A binder to bacterial SsrA-binding protein faced a mixed chemical surface: aromatic and aliphatic side chains that could be shielded from water lay among charged groups that would be costly to bury without partners. The binder here was an antibody Fv.

Target sequence: MNVYAENKKALHEFEVQETLEAGIELLGIEVKSVRSHKISLVGSYIFPRHGEVWLVGATIAPYQPNNTPKDYEQTRERKILLRKQEIQYLIGKFSTKGLTLLPLRVYNKNNRIKLLIAVARKFKKHDKRERMKERETHRTVERTLKEI

Starting Fv: VH: DVQLQESGPSLVKPSQTLSLTCSVTGDSLSGGFWSWIRKFPGNRLEYMGYVLSNGVTKYNPSLKSRISITRDTSKNQYYLDLNSVTTEDTATYYCANNINGYWGQGTLVTVSA VL: DIVLTQSPATLSVTPGNSVSLSCRASQSIYISLHWYQQKSHESPRLLIKYASTRESGIPSRFRGRGRGTRFRLSINSVETEDFGMYFCQQQDNSLSTFGGGTKLEIK

Binder residues are marked HC (heavy chain) or LC (light chain), and unmarked residues belong to the target. Numbering runs sequentially along each chain. All structures and effects on binding were computed, and none was measured.

The starting Fv served as the first working design. HC Phe33 lay against Phe47 and Val56, HC Asn54 hydrogen-bonded to the target backbone, HC Asp27 paired with Lys122, and the light chain gathered around Arg49 and His50.

## Mutant 1

Together, HC G31S and L52I with LC Y30D and S94F pushed predicted binding downward. Both new HC residues packed against Tyr45, and LC Phe94 covered Phe47, Arg49, Trp54, Val56 and Glu77. However, LC Asp30 gave up the tyrosine's packing against His50, Gly51 and Ile91, which may have outweighed those gains.

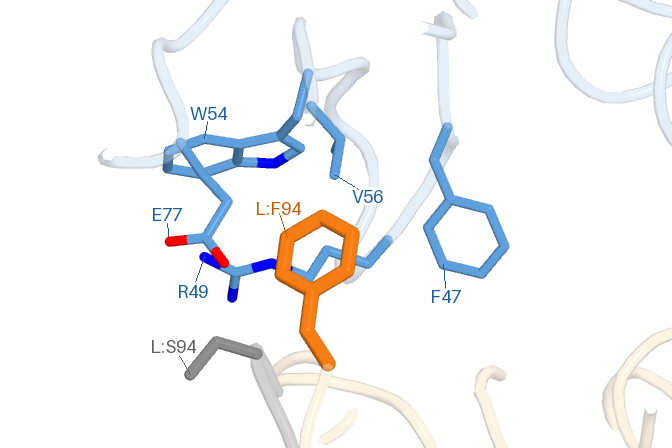
LC S94F is shown with the old side chain gray, the new one orange, and target Phe47, Arg49, Trp54, Val56 and Glu77 blue. Here and below, any dashes link polar atoms that lie close in one sampled model; the text goes by what most predictions agree on, which may be fewer bonds.

## Mutant 2

HC F33L and L52S with LC I31G and T53W were flagged for a large predicted loss of affinity. The complex could not be modelled reliably. Of the replaced residues, only HC Phe33 had packed firmly, making the loss of its ring one plausible cause.

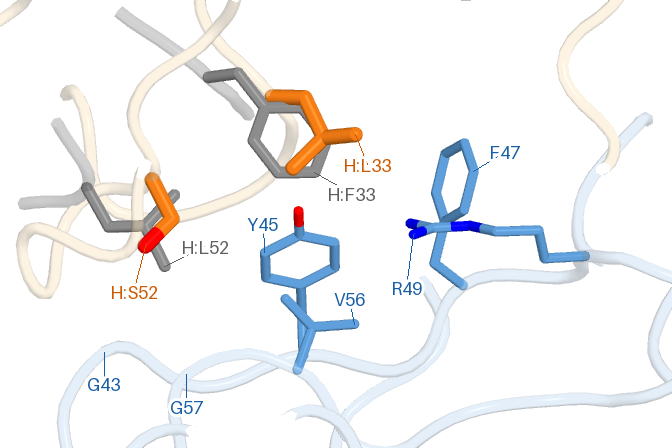
HC F33L and L52S are shown with target Tyr45, Phe47 and Val56.

## Mutant 3

If HC I99M were made, binding was predicted to be comparable. Isoleucine had made no stable contact, and methionine only grazed Phe47, while LC Asp92 lost a backbone hydrogen bond to Arg49. Isoleucine was retained.

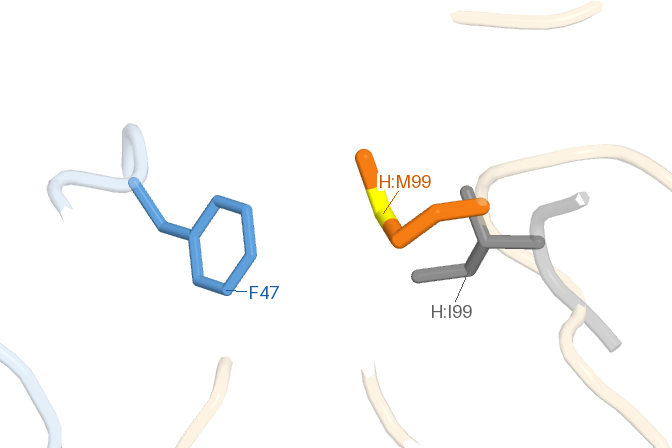
HC I99M is shown beside target Phe47.

## Mutant 4

With HC G31D and L52S and LC D92Q and N93G introduced, computed affinity fell sharply. HC Gly31 had hydrogen-bonded to Tyr45, and LC Asp92 to Arg49 and His50. No dependable structure emerged to show what became of these bonds.

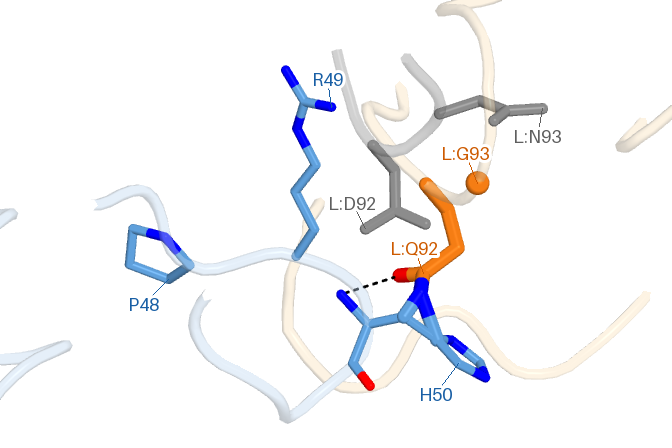
LC D92Q and N93G are shown with target Pro48, Arg49 and His50.

## Mutant 5

If tested, HC F33Y with LC S94H was expected to come out level with the working design. The tyrosine preserved the ring's packing and added a hydrogen bond to Arg49, whereas the histidine found no lasting partner. Other contacts were both gained and lost, and neither mutation was kept.

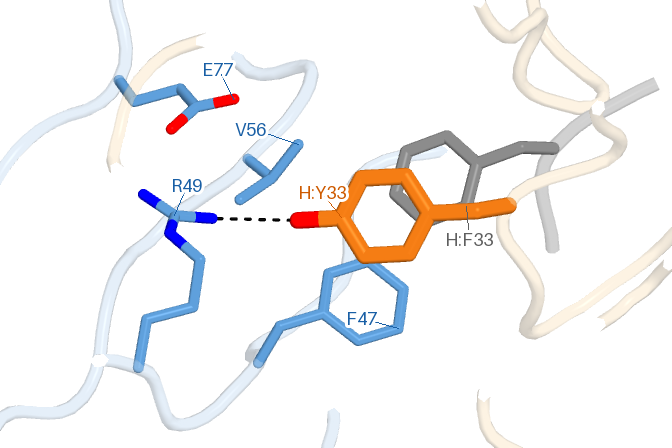
HC F33Y is shown with target Phe47, Arg49 and Val56.

## Mutant 6

HC L52Y and S53R with LC S56N and N93F drove predicted binding far downward. LC Ser56 had hydrogen-bonded to Lys97, and the other three residues had only brushed the target. Their larger replacements may have crowded the interface, but the model was too uncertain to tell.

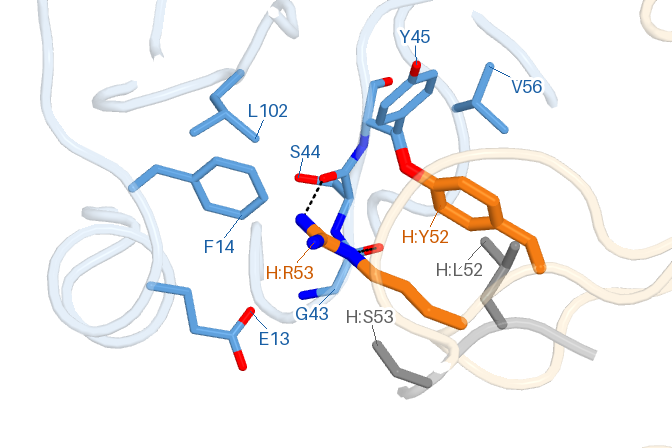
HC L52Y and S53R are shown with target Phe14, Gly43 and Tyr45.

## Mutant 7

HC G31S and G101D with LC T53I and N93L were flagged for a predicted affinity gain. Where asparagine had skimmed Arg49, LC Leu93 packed against Phe47, Arg49, Trp54, Val56 and Glu77. LC Ile53 settled against Ser95, HC Ser31 exchanged a backbone bond to Tyr45 for packing, and HC Asp101 made no stable contact. Burial of nonpolar surface by the leucine plausibly helped, although its effect was not isolated. All four mutations entered the working design.

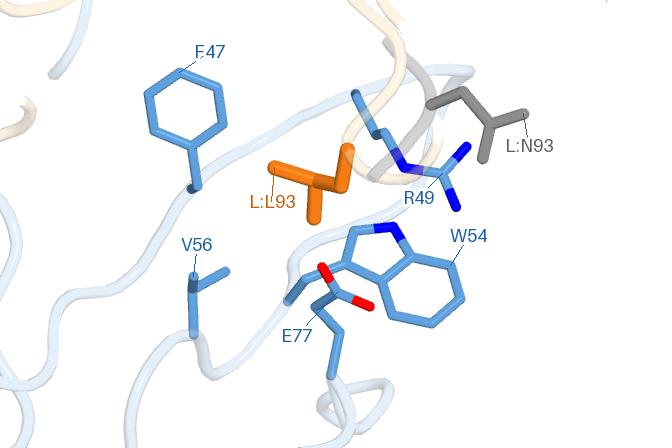
LC N93L is shown with target Phe47, Arg49, Trp54, Val56 and Glu77.

## Mutant 8

If LC I29R and S32I were made, binding was expected to be poorer. Both original residues had touched His50, the serine also bonding to its backbone. The arginine found no partner, and the new isoleucine's packing against Pro48 and Phe94 apparently could not compensate.

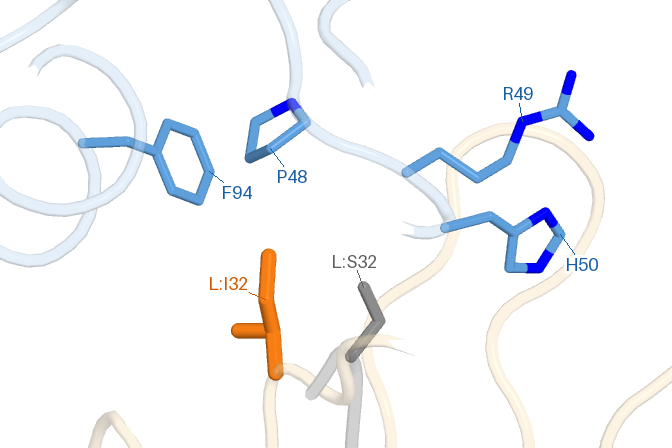
LC S32I is shown with target Pro48, His50 and Phe94.

## Mutant 9

With LC S96T introduced, modelled affinity rose, and the mutation was kept. Neither serine nor threonine touched the target consistently, so the contacts did not explain the gain.

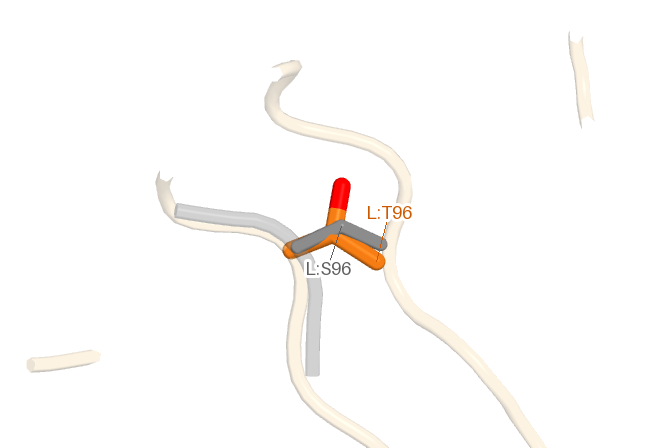
LC S96T is shown with no target residue near enough to draw.

## Mutant 10

HC S30D, F33P and K58R with LC I29D were expected to test far behind the working design. HC Asp30 replaced a hydrogen bond to Glu13 with a close approach of like charges. The proline touched Phe47 but surrendered packing against Tyr45 and Val56, and LC Asp29 let go of His50. HC Arg58 moved a salt bridge from Glu73 to Glu77.

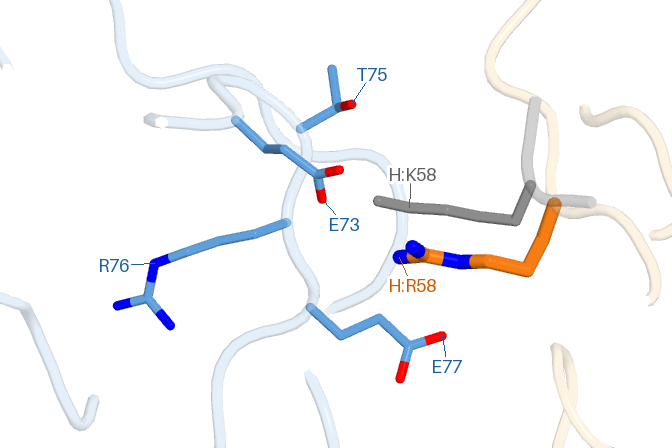
HC K58R is shown with target Glu73, Thr75 and Glu77.

## Mutant 11

HC I99M, repeated in the updated working design, left predicted binding essentially unmoved. Isoleucine now packed against Phe47 and Phe94, while methionine kept only Phe94. Either hydrophobic side chain seemed adequate, and isoleucine stayed.

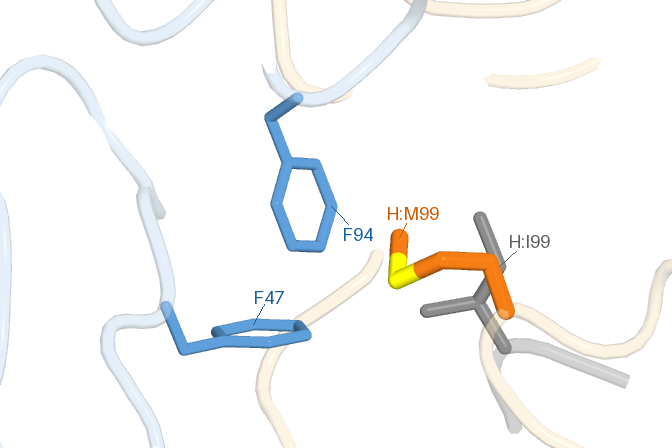
HC I99M is shown with target Phe47 and Phe94.

## Mutant 12

HC D27N, S30D and L52M with LC Y50R were flagged for a predicted affinity loss. The salt bridge to Lys122 passed from HC position 27 to HC Asp30, which sat near the similarly charged Glu13. LC Arg50 reached Ser95 but lost the tyrosine's contact with Ile91 and its bond to the Pro48 backbone. Broader packing by HC Met52 apparently did not repay these costs.

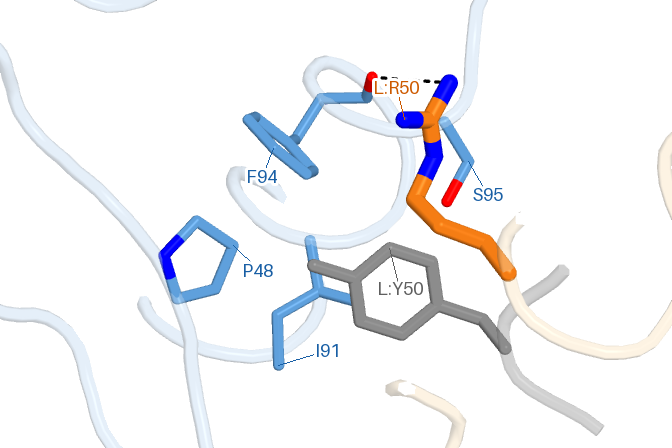
LC Y50R is shown with target Pro48, Ile91, Phe94 and Ser95.

## Mutant 13

If HC N54S and LC I31R were made, binding was predicted to be much poorer. The asparagine had hydrogen-bonded to the backbones of Val42, Gly43 and Gly57, and the shorter serine kept none of these bonds. This was a plausible cause, although LC Arg31 also added a charge with no target partner, and HC Lys58 lost its salt bridge to Glu73.

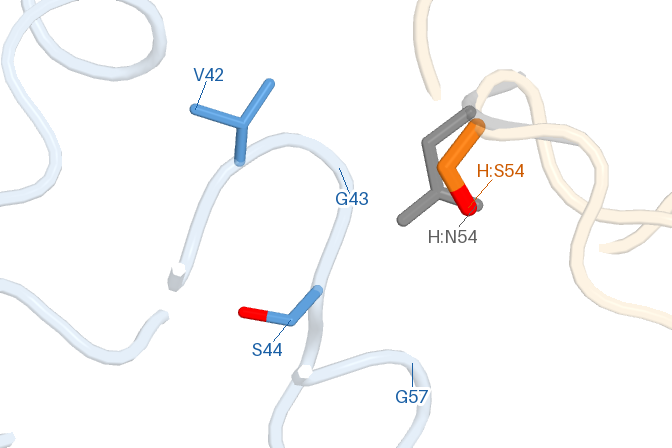
HC N54S is shown with target Val42, Gly43 and Gly57.

## Mutant 14

With HC G26D, L52V, V56L and K58N introduced, computed affinity fell steeply. Neutral HC Asn58 could not maintain the Glu73 salt bridge, HC Leu56 lost Gly57, and HC Val52 touched Tyr45 in place of Val56. HC Asp26 made no stable contact. The unchanged HC Asn54 lost its bond to Val42, suggesting a disturbed loop.

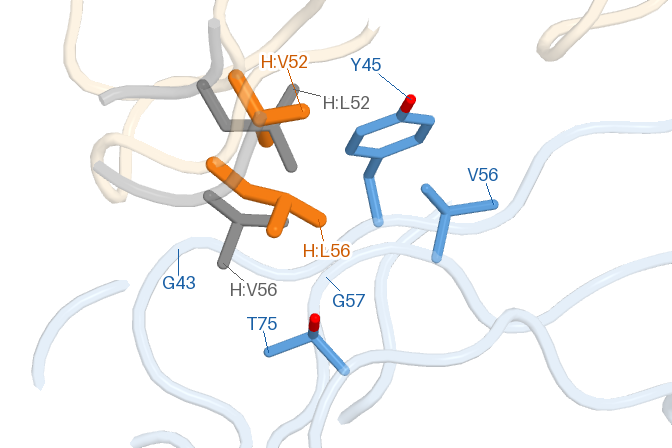
HC L52V and V56L are shown with target Tyr45, Val56, Gly57 and Thr75.

## Mutant 15

If tested, HC V56N with LC D92N was expected to trail the working design by a wide margin. HC Asn56 traded packing against Gly57 for a hydrogen bond to its backbone. LC Asn92 still touched His50 but lost the packing and salt bridge with Arg49, suggesting that aspartate's charge mattered.

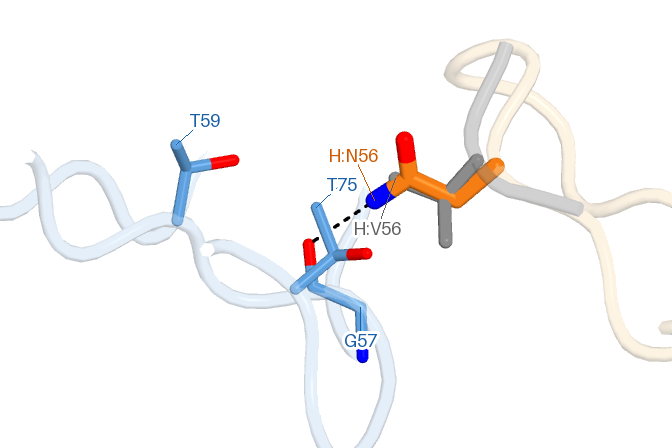
HC V56N is shown with target Gly57, Thr59 and Thr75.

## Mutant 16

HC S31G with LC Y50F, D92F and L93W pushed modelled binding downward. Lacking a hydroxyl, LC Phe50 kept its packing but lost the bond to Pro48. LC Phe92 forfeited the Arg49 salt bridge, and LC Trp93, despite its size, lost the leucine's packing. HC Gly31 loosened contact with Phe14 and made no bond to Lys122.

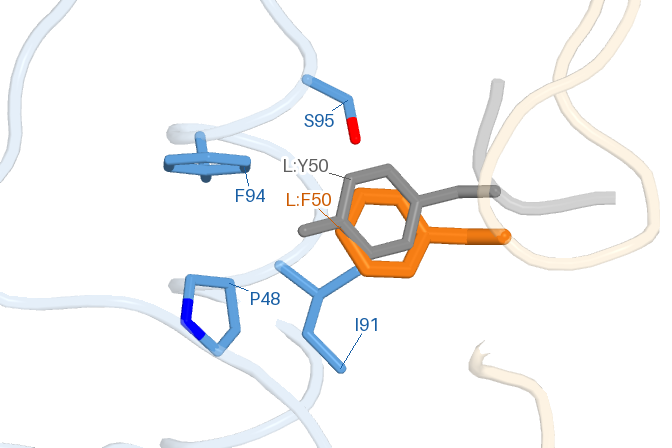
LC Y50F is shown with target Pro48, Ile91 and Phe94.

## Mutant 17

HC T57A with LC Q91W was flagged for a predicted gain in affinity, and both mutations were kept. Glutamine had touched Phe47, whereas the broad indole reached both Phe47 and Phe94. This aromatic packing may have outweighed contacts lost at Tyr45 and Lys122. HC position 57 had no stable contact before or after, though an indirect contribution remained possible.

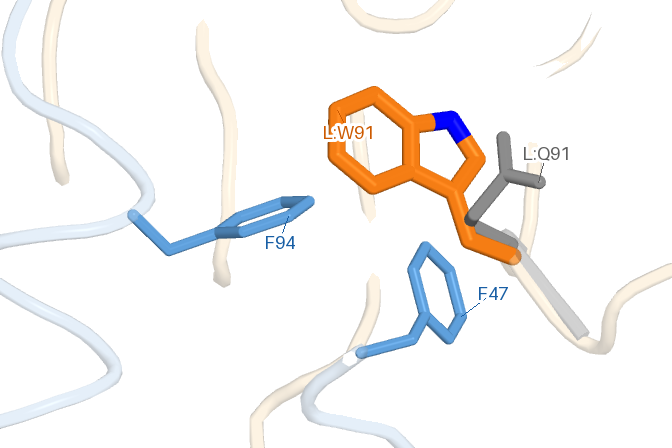
LC Q91W is shown with target Phe47 and Phe94.

## The resulting design

Mutant 17 was the best design overall and was predicted to bind far better than the start. It carried HC G31S, T57A and G101D with LC T53I, Q91W, N93L and S96T.

Final Fv: VH: DVQLQESGPSLVKPSQTLSLTCSVTGDSLSSGFWSWIRKFPGNRLEYMGYVLSNGVAKYNPSLKSRISITRDTSKNQYYLDLNSVTTEDTATYYCANNINDYWGQGTLVTVSA VL: DIVLTQSPATLSVTPGNSVSLSCRASQSIYISLHWYQQKSHESPRLLIKYASIRESGIPSRFRGRGRGTRFRLSINSVETEDFGMYFCQQWDLSLTTFGGGTKLEIK

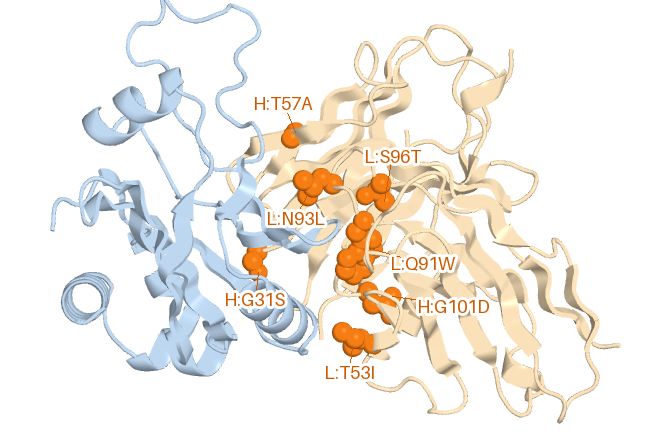
The final complex is shown with the target pale blue, the binder pale orange and the mutated side chains as orange spheres.

The predictions favored hydrophobic cover for Phe47, Val56 and Phe94, supplied by an aromatic ring at HC 33, isoleucine or methionine at HC 99, tryptophan at LC 91 and leucine at LC 93. Nearby, HC Val56 fitted against Gly57 and Thr75, and LC Ile29 and LC Tyr30 against His50. Around this packing, they favored hydrogen bonds to the target backbone from HC Asn54, LC Ser32 and LC Tyr50, and complementary charges: HC Asp27 for Lys122, HC Lys58 for Glu73 and LC Asp92 for Arg49. Threonine was preferred at LC 96 without an evident contact.

The predictions disfavored new charges at LC 29 to 31, an acid beside Glu13, and replacements that sacrificed the backbone bonds or salt bridges just described. Because most mutations came in groups, these preferences for individual positions remained largely inferences.